Changes to a nanobody at its interface with a DUF7674 domain-containing protein

The target is a DUF7674 domain-containing protein from Cytophagales, and the sequence used here may be only one domain of it. The binder is a nanobody of 115 residues. Everything said here about how the two fit together, and how well, comes from computed structure predictions; nothing was measured.

Target sequence: MKNEISRNELLNILANRIPEARREFMRMPDQLSVAAILNKLFDITASLISQHKFRVVKRCLLVAEDLLKEGDHDIRTSLKTVYMYRLATLLYKRDAQSEFVHFLLPIGLRTEFHRNTYPDE

Starting nanobody: QVQLVESGGALVQPGGSLRLSCAASGFTVRDDILRWYRQAPGKEREWVAGMLANSDPTSYEDSVKGRFTISRDDARNTVYLQMNSLKPEDTAVYYCNVDRDPDYWGQGTQVTVSS

In silico complex, binder last:
């Protein structure tokens, strides 16, 4: 039994957890880096936020939360440095769309958002 | 058969108030993300207000914030938009929307704000 999610499982997990984006993930080349895959996840998340599709945004945030908890080192690192960095940059405005996302953030992602918004000096 | 039916649109003078209703049938709105959109002539349909599922959080487009209030009555399976301090710029067809795949849409109700 595996203890952590690996790179080779990542695309299938994303496609299964976010059915509305299955086609986008299943078309990605098998050899892409974790960072590239998580950049795609962010692009999809941001597009859905702009479309007010918060039911699907919630799915994106929940799978990102699980990757933060259960991913291997490369996945956890890329989630923080790629996905959460870009999400925090998008949400700092506190506009109407971002208010819903702030409410929807699971605890692990909320912690990472705080680190990106209020870094130590 | 899923249906959303808006009502309450009217002609009103600037500064007036209207309450729009959106009656749902064929499903229950209790667990759904609910939205109001509007479309002025010659413009793209734009989001106005939203309410998340299973809770109170609401959010509004900046130009209506403080004047419009989205709400729901789960017992009546109905979504509301209370519109106060109406302006000519609020003139549009207003649509009720439920976040599904694909979304459920009503047919719209006309609101006209004219001096």
């Amino acid at each position: 039994m595996k203890n952590e999610i690996s790179r080779n499982e990542l695309l299938n997990i994303l496609a299964n957890r976010i059915p509305e984006a299955r086609r986008e993930f299943m078309r990605m080349p098998d050899q892409l880096s974790v960072a590239a895959i998580l950049n795609k996840l962010f692009d999809i998340t941001a597009s859905l936020i702009s479309q007010h599709k918060f039911r699907v945004v919630k799915r994106c945030l929940l799978v990102a939360e699980d990757l933060l908890k259960e991913g291997d080192h490369d996945i956890r690192t890329s989630l923080k440095t790629v996905y959460m960095y870009r999400l925090a940059t998008l949400l700092y405005k506190r506009d109407a769309q971002s208010e819903f996302v702030h409410f929807l953030l699971p605890i692990g992602l909320r912690t990472e958002f705080h680190r990106n918004t209020y870094p130590d000096e | 058969q899923v249906q959303l039916v808006e009502s309450g649109g009217a002609l009103v003078q600037p500064g007036g108030s209207l309450r729009l209703s959106c009656a749902a049938s064929g499903f229950t709105v209790r667990d759904d993300i609910l939205r109001w959109y509007r479309q002025a002539p010659g413009k793209e349909r734009e989001w106005v207000a939203g309410m998340l599922a299973n809770s109170d959080p609401t959010s509004y487009e900046d130009s209506v914030k403080g004047r419009f209030t989205i709400s729901r009555d789960d017992a009546r399976n109905t979504v509301y938009l209370q519109m106060n301090s109406l302006k000519p710029e609020d003139t549009a067809v207003y649509y009720c929307n439920v976040d599904r795949d694909p979304d459920y849409w009503g047919q719209g109700t006309q609101v006209t704000v004219s001096s």

Residues are numbered sequentially along each chain, not by an antibody scheme. In the starting model, the nanobody lay against two parts of the target: the stretch from His52 to Arg55, and a helical face carrying Ala96, Glu99, Phe100, Phe103 and Leu104. CDR1 and CDR3 covered the first. In CDR1, Ile33 packed on Phe54 and Arg55, while Arg35 touched His52. In CDR3, Asp99 and Asp103 formed salt bridges with the target's basic residues. CDR2 covered the helical face, with Leu52 among the aromatic residues, Pro57 on Phe103 and Ser59 bonded to Ala96 and Glu99. Framework residue Trp47 bridged His52 and Ala96. This design was the first template, and each mutant below was compared with the template of its moment.

The first mutant carried R100K, in CDR3. The binder's Arg100 had met the target through its own backbone, which hydrogen-bonded to Lys53. The predicted binding was essentially unchanged, so the template stayed as it was. Lys100 kept that backbone bond and added one to Arg55, while the binder's Ser59 lost its hydrogen bond to Glu99. Lysine preserves the positive charge, which probably explains why so little changed.

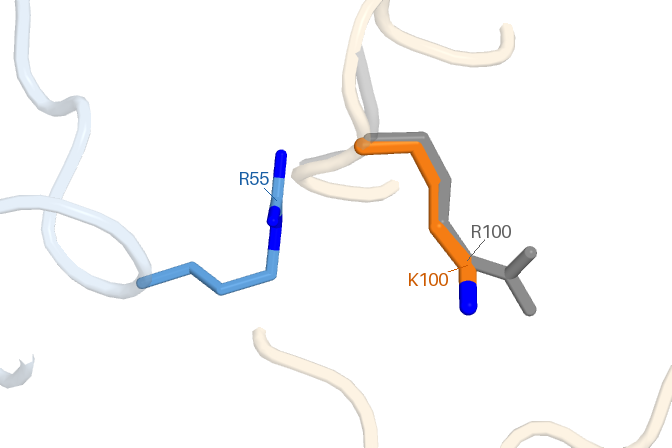
R100K on the binder, with the old side chain in gray, the new one in orange and the target's Arg55 in blue. Dashes in these pictures mark polar contacts in a single prediction; the discussion ignores those that don't recur across predictions.

Next came R35L in CDR1 together with P57R in CDR2. Arg35 had packed on the target's His52 and hydrogen-bonded to its backbone, though its charge sat close to that of Lys53; Pro57 had packed on Phe103. The pair brought a large predicted loss, and the template was kept. The model gave no reliable placement for either new residue. Leucine cannot make the side-chain hydrogen bond that Arg35 made, which may have contributed, but the two changes cannot be separated.

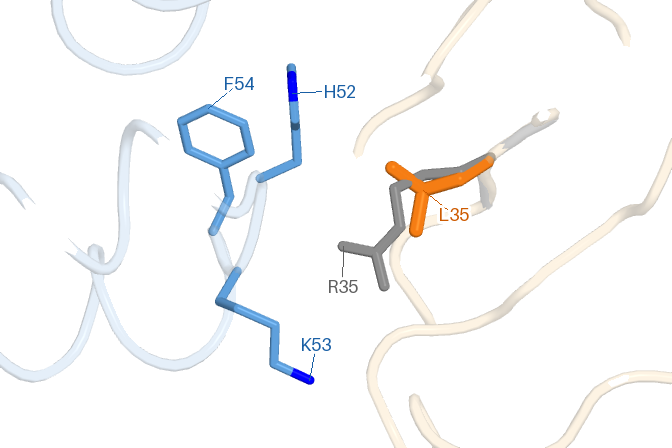
R35L laid onto the earlier design's pose, with the target's His52, Lys53 and Phe54.

L52S altered the centre of CDR2. Leu52 had packed on Phe100, Phe103 and Leu104 of the target, a thoroughly greasy setting. The change is predicted to destabilize the complex, by a plain margin, and it was not carried forward. Ser52 had no dependable position in the model. A small polar side chain probably offers too little to this hydrophobic patch.

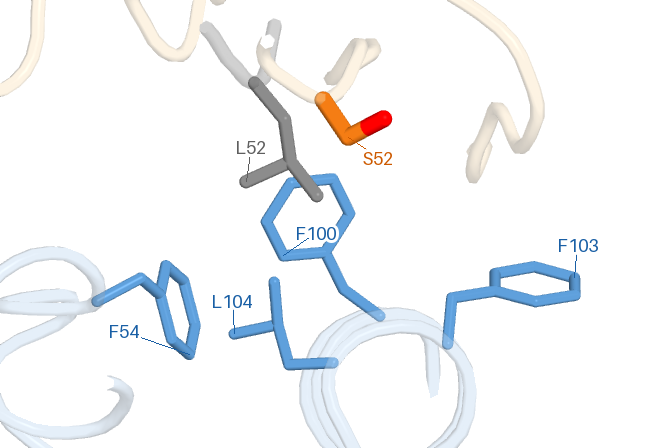
L52S, with the target's Phe54, Phe100, Phe103 and Leu104.

The following mutant returned to CDR3 with R100L. In the template, Arg100 still made its backbone hydrogen bond to the target's Lys53. A large predicted loss followed, and the template stood. The new leucine could not be placed with confidence. Because the listed contact came from the backbone, it does not explain why the side chain mattered so much; all that can be said is that leucine removes a positive charge that lysine had kept.

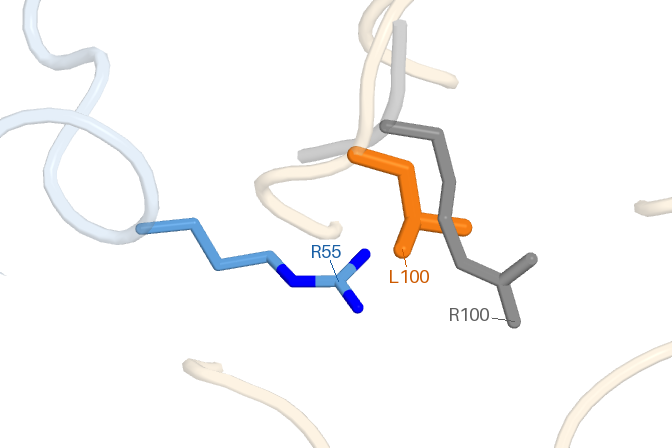
R100L, with the target's Arg55.

P57Y and D99E were then made together. Pro57, in CDR2, had packed on the target's Phe103. Asp99, in CDR3, had formed salt bridges with Lys53 and Arg55 and hydrogen bonds with the backbone of Phe54 and Arg55. The double mutant is predicted to destabilize the complex severely, so neither change was retained. Its interface was not resolved with any certainty. Glutamate keeps the negative charge of aspartate, so the bulk of Tyr57 is a possible culprit, but this mutant alone cannot settle it.

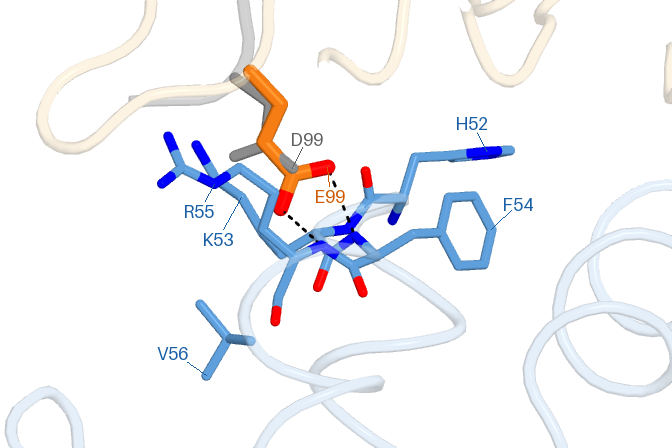
D99E, with the target's His52, Lys53, Phe54, Arg55 and Val56.

Another pair joined S55W in CDR2 to D103K in CDR3. Ser55 had made only marginal contact with the target's Phe103, whereas Asp103 had formed a salt bridge with Lys53. Predicted binding dropped sharply, and the template was unchanged. Neither new side chain had a trustworthy position. D103K puts a positive charge where a negative one had faced Lys53, so repulsion is a likely part of the loss, though S55W also added a great deal of bulk.

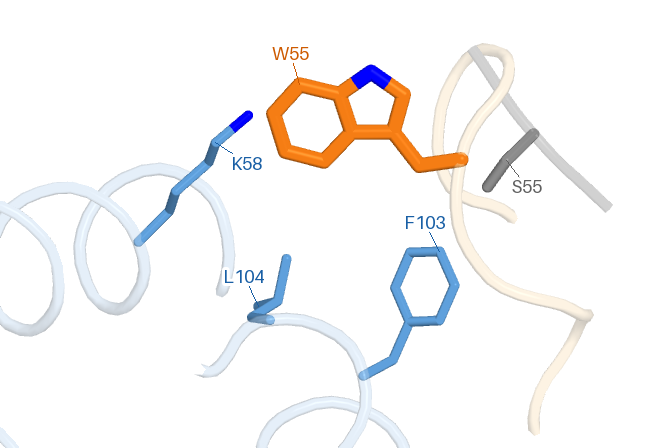
S55W laid onto the earlier design's pose, with the target's Lys58, Phe103 and Leu104.

S55D and T58A both fell in CDR2. Ser55 lay at the margin of the target's Phe103, and Thr58 had a similarly light contact with Phe100. Despite those modest starting contacts, the mutant suffered a large predicted loss and was set aside. The model left both replacements uncertain. A charged aspartate beside an aromatic ring is a plausible problem, but the share owed to each change is unknown.

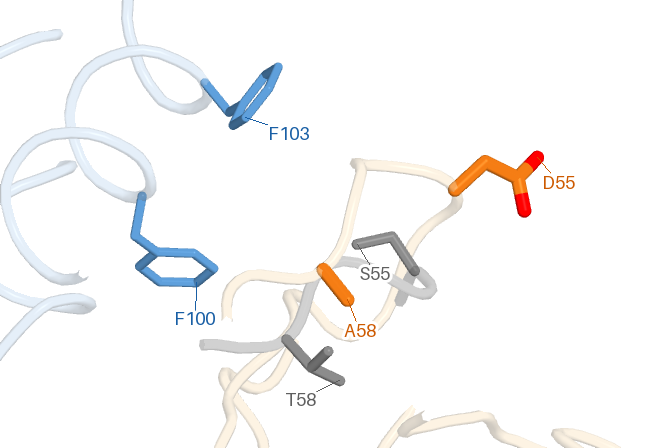
T58A and S55D, with the target's Phe100 and Phe103.

R35H revisited CDR1 by itself. Arg35 had hydrogen-bonded to the backbone of the target's His52 and packed on that residue, with its positive charge uncomfortably near Lys53. Here the model showed a plain predicted gain, and R35H became part of the template. His35 kept the hydrogen bond to the His52 backbone and packed on Phe54 instead. Histidine probably suits this spot because it can still hydrogen-bond, offers an aromatic ring to Phe54 and carries less positive charge toward Lys53.

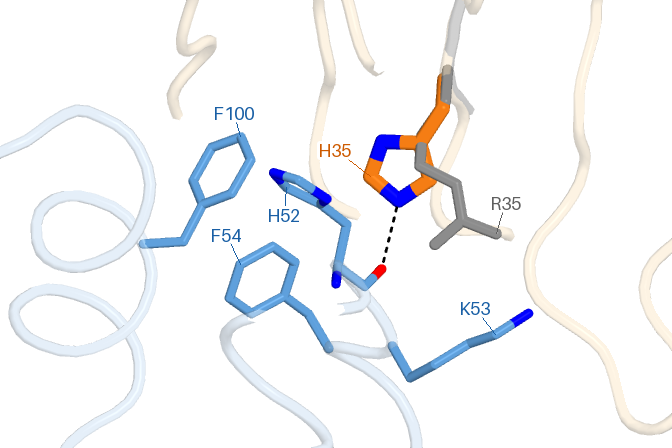
R35H, with the target's His52, Lys53, Phe54 and Phe100.

On this new template, L52F was combined with R100E. Leu52 still packed on the target's Phe100, Phe103 and Leu104, and the backbone of Arg100 now hydrogen-bonded to Arg55. The two changes together are predicted to destabilize the complex strongly, and the template kept only R35H. No firm contacts could be assigned to either residue. Phenylalanine is greasy but larger than leucine, and R100E reverses a charge; either could have done the harm.

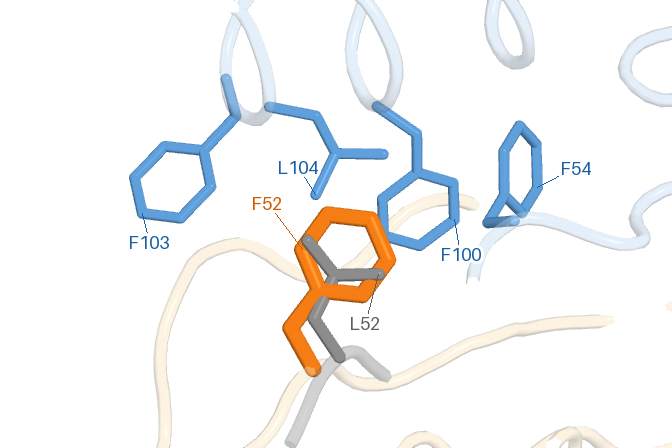
L52F, with the target's Phe54, Phe100, Phe103 and Leu104.

T58K placed a longer, positively charged side chain in CDR2, where Thr58 had touched the target's Glu99 and Phe100 only lightly. It made no real difference to predicted binding, and the change was not adopted. Lys58 had the same light contacts, while the backbone bond from Arg100 to Arg55 disappeared. Lysine's charge might have been expected to favor Glu99, but no firm new contact formed, in keeping with the flat result.

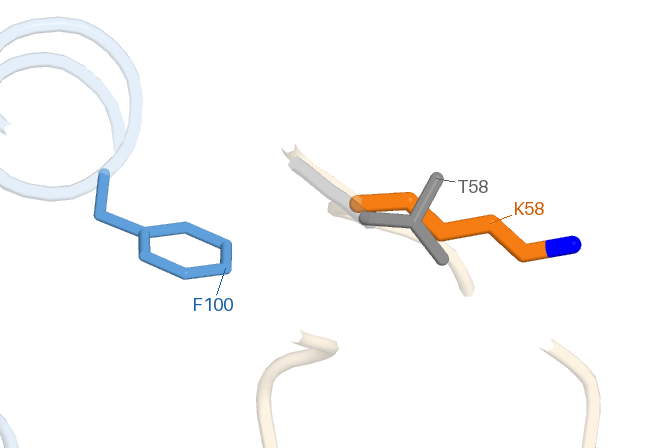
T58K, with the target's Phe100.

L52I was a much subtler change on paper. Leu52 packed against the target's Phe100, Phe103 and Leu104, and isoleucine is just as greasy and the same size. Even so, the predicted loss was large, and leucine remained in the template. Ile52 was not confidently placed. Since size and polarity are matched, the different branching of the side chain is the likeliest reason, which suggests a pocket particular about shape.

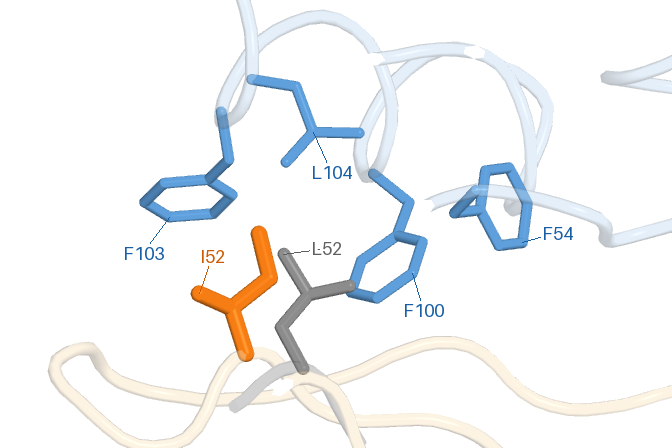
L52I, with the target's Phe54, Phe100, Phe103 and Leu104.

S59Y tested the far side of CDR2. The side chain of Ser59 had hydrogen-bonded to the backbone of the target's Ala96 and to Glu99, and had packed on Phe100. The mutant fared far worse than the template in the predictions, so serine stayed. Tyr59 had no settled pose. Tyrosine also has a hydroxyl group, but it comes with a large ring, and there is probably no room for that where serine fitted closely.

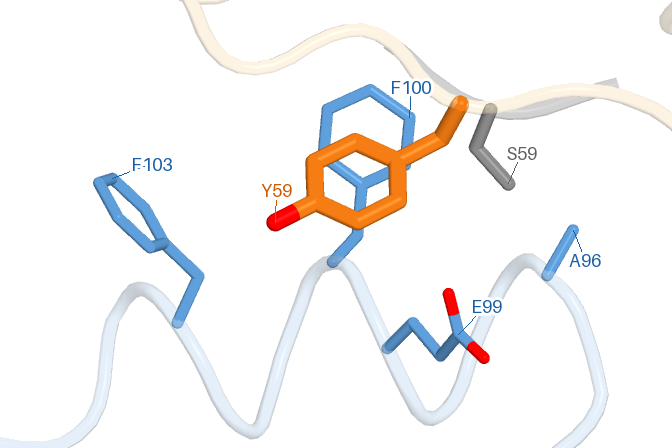
S59Y, with the target's Ala96, Glu99, Phe100 and Phe103.

I33V and D99E were made together, in CDR1 and CDR3. Ile33 had packed on the target's Phe54 and Arg55. Asp99 had packed on Lys53, formed a salt bridge with Arg55 and hydrogen-bonded with the backbone of Phe54 and Arg55. This pair is predicted to stabilize the complex, a plain improvement, and both changes joined R35H in the template. Val33 no longer had a lasting contact with the target, while Glu99 packed on Lys53, Phe54 and Arg55 and kept side-chain hydrogen bonds to the backbone of the latter two. The longer acidic side chain may account for the wider packing, but the gain belongs to the pair.

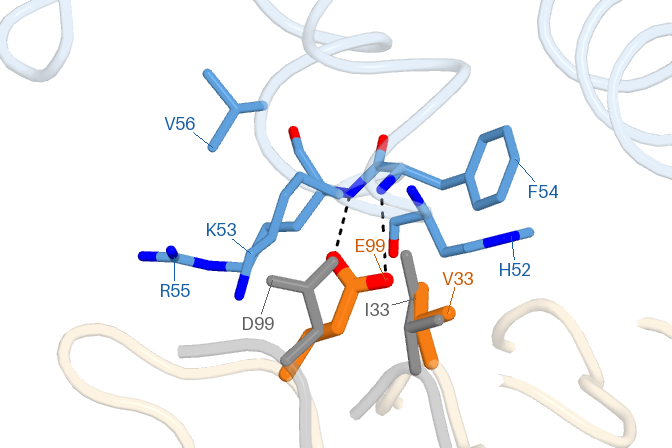
D99E and I33V, with the target's His52, Lys53, Phe54, Arg55 and Val56.

G50S and R100M were then introduced into CDR2 and CDR3. Gly50 had grazed the target's Phe100, and Arg100 had grazed Arg55. The result was a large predicted loss, leaving the template intact. Neither residue's new position could be trusted. Such slight contacts do not explain so large an effect, although methionine, like leucine earlier, takes away the positive charge at position 100.

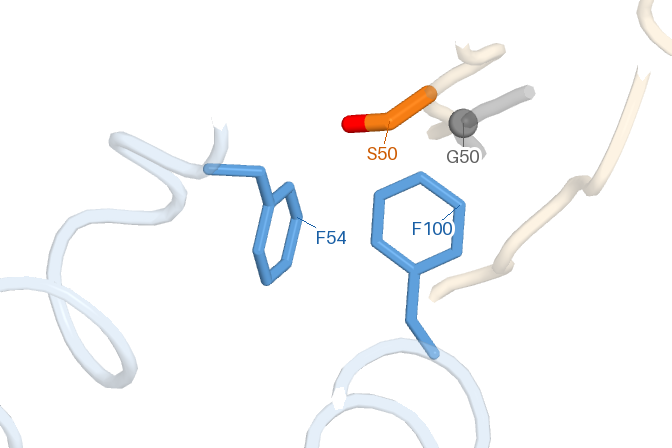
G50S, with the target's Phe54 and Phe100.

L52P was paired with D103E. In the current template, Leu52 packed on the target's Phe100 and Leu104, and Asp103 formed its salt bridge with Lys53. The computed outcome was again a heavy loss, and neither change was kept. The model did not define either new contact. D103E preserves the charge, so L52P, which swaps a flexible greasy side chain for a short rigid one, is the more likely cause, though this was not isolated.

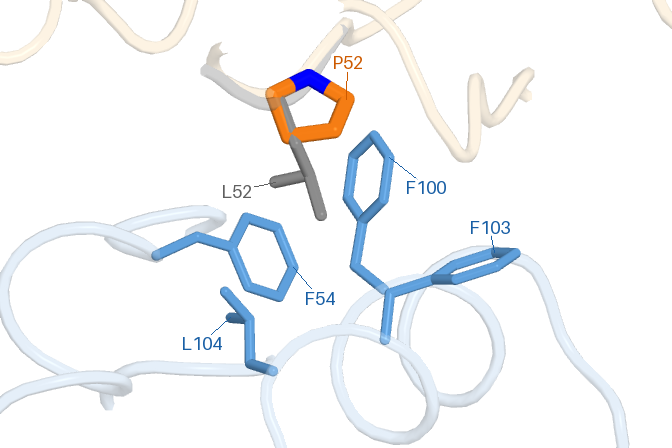
L52P laid onto the earlier design's pose, with the target's Phe54, Phe100, Phe103 and Leu104.

L52T followed as a single change at the same position, where leucine packed on the target's Phe100 and Leu104. It is predicted to destabilize the complex by a wide margin, and the template held. This time the new contacts were visible: Thr52 packed on Phe100 and Phe103 but not Leu104, and Ser59 lost its hydrogen bond to Glu99. Threonine is smaller and more polar than leucine, so it probably fills the greasy patch less well.

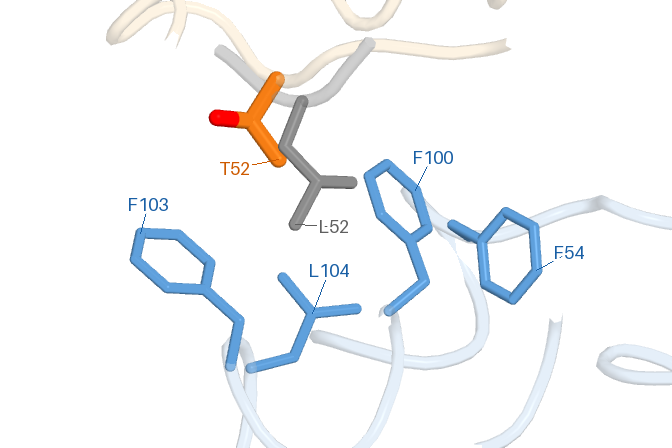
L52T, with the target's Phe54, Phe100, Phe103 and Leu104.

G50F and L52V changed two neighbouring parts of CDR2. Gly50 had only skimmed the target's Phe100, while Leu52 packed on Phe100 and Leu104. Together they caused a large predicted loss, and the template was not altered. Both new side chains were poorly defined. Replacing glycine with phenylalanine adds much bulk at a close approach, and valine is shorter than leucine; either may have contributed.

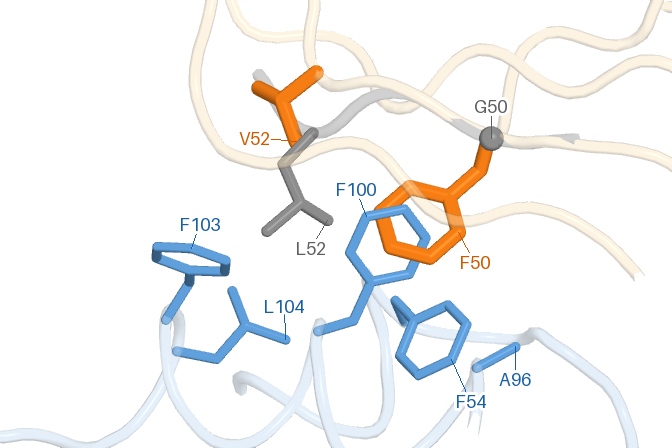
L52V and G50F laid onto the earlier design's pose, with the target's Phe54, Ala96, Phe100, Phe103 and Leu104.

A53P and R100K came as a pair in CDR2 and CDR3. Ala53 had no steady contact with the target, and Arg100 only brushed Arg55. The mutant showed a plain predicted gain, and both changes entered the template. Yet the listed contacts hardly moved: Pro53 still had no steady partner, and Lys100 brushed Arg55 as arginine had. Proline may help by stiffening the loop, but the contacts do not show it. R100K alone had been neutral in the starting design, which hints at A53P without proving it.

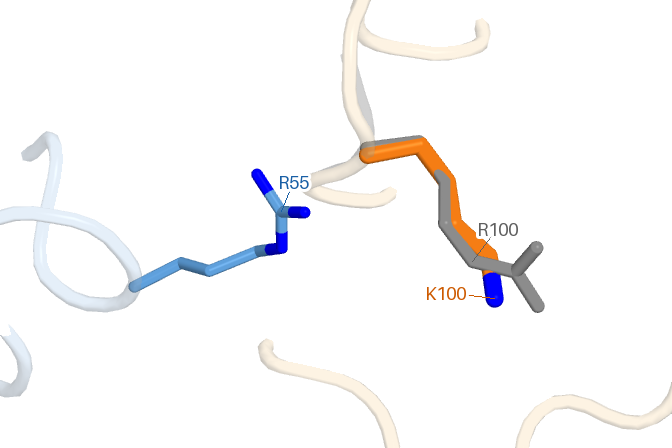
R100K, with the target's Arg55.

That last mutant was the best design overall, with a large predicted gain over the starting nanobody. It carries I33V, R35H, A53P, D99E and R100K.

Final nanobody: QVQLVESGGALVQPGGSLRLSCAASGFTVRDDVLHWYRQAPGKEREWVAGMLPNSDPTSYEDSVKGRFTISRDDARNTVYLQMNSLKPEDTAVYYCNVEKDPDYWGQGTQVTVSS

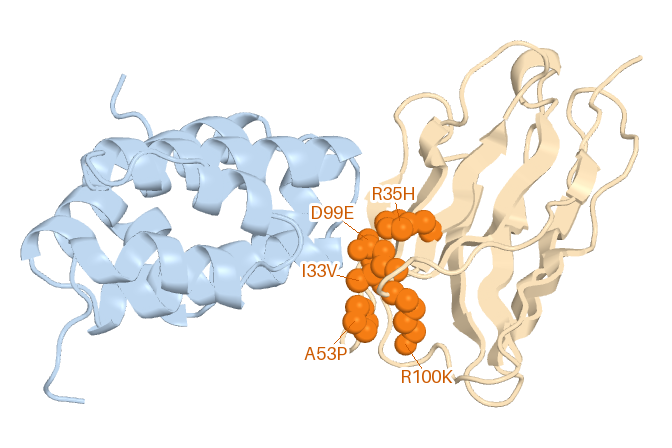
The whole final complex, with the target in pale blue, the binder in pale orange and the side chains that differ from the start as orange spheres.

What this target seems to want, as far as the predictions go, is a greasy contact on its helical face and a polar, acidic one around Lys53 and Arg55. At position 52 of the binder, the predictions favor leucine, set against Phe100 and Leu104: serine, isoleucine and threonine each lost ground alone, and phenylalanine, proline and valine did so in company. Position 59 favors a small side chain that can hydrogen-bond to the Ala96 backbone, and tyrosine is best avoided. Position 35 favors histidine, which bonds to the His52 backbone and packs on Phe54.

Position 99 wants an acid. Glutamate is in the best design, although it failed alongside P57Y and succeeded alongside I33V, so its own effect remains open. Position 100 favors a positive charge: lysine was tolerated, leucine was costly alone, and methionine and glutamate appeared only in losing pairs. The contacts do not explain that preference. At position 103, keeping the acid near Lys53 is the cautious choice, since lysine there was part of a heavy loss. Pro57, Gly50 and Ser55 are also best left alone, though each was changed only in combination. Position 58 accepted lysine without benefit.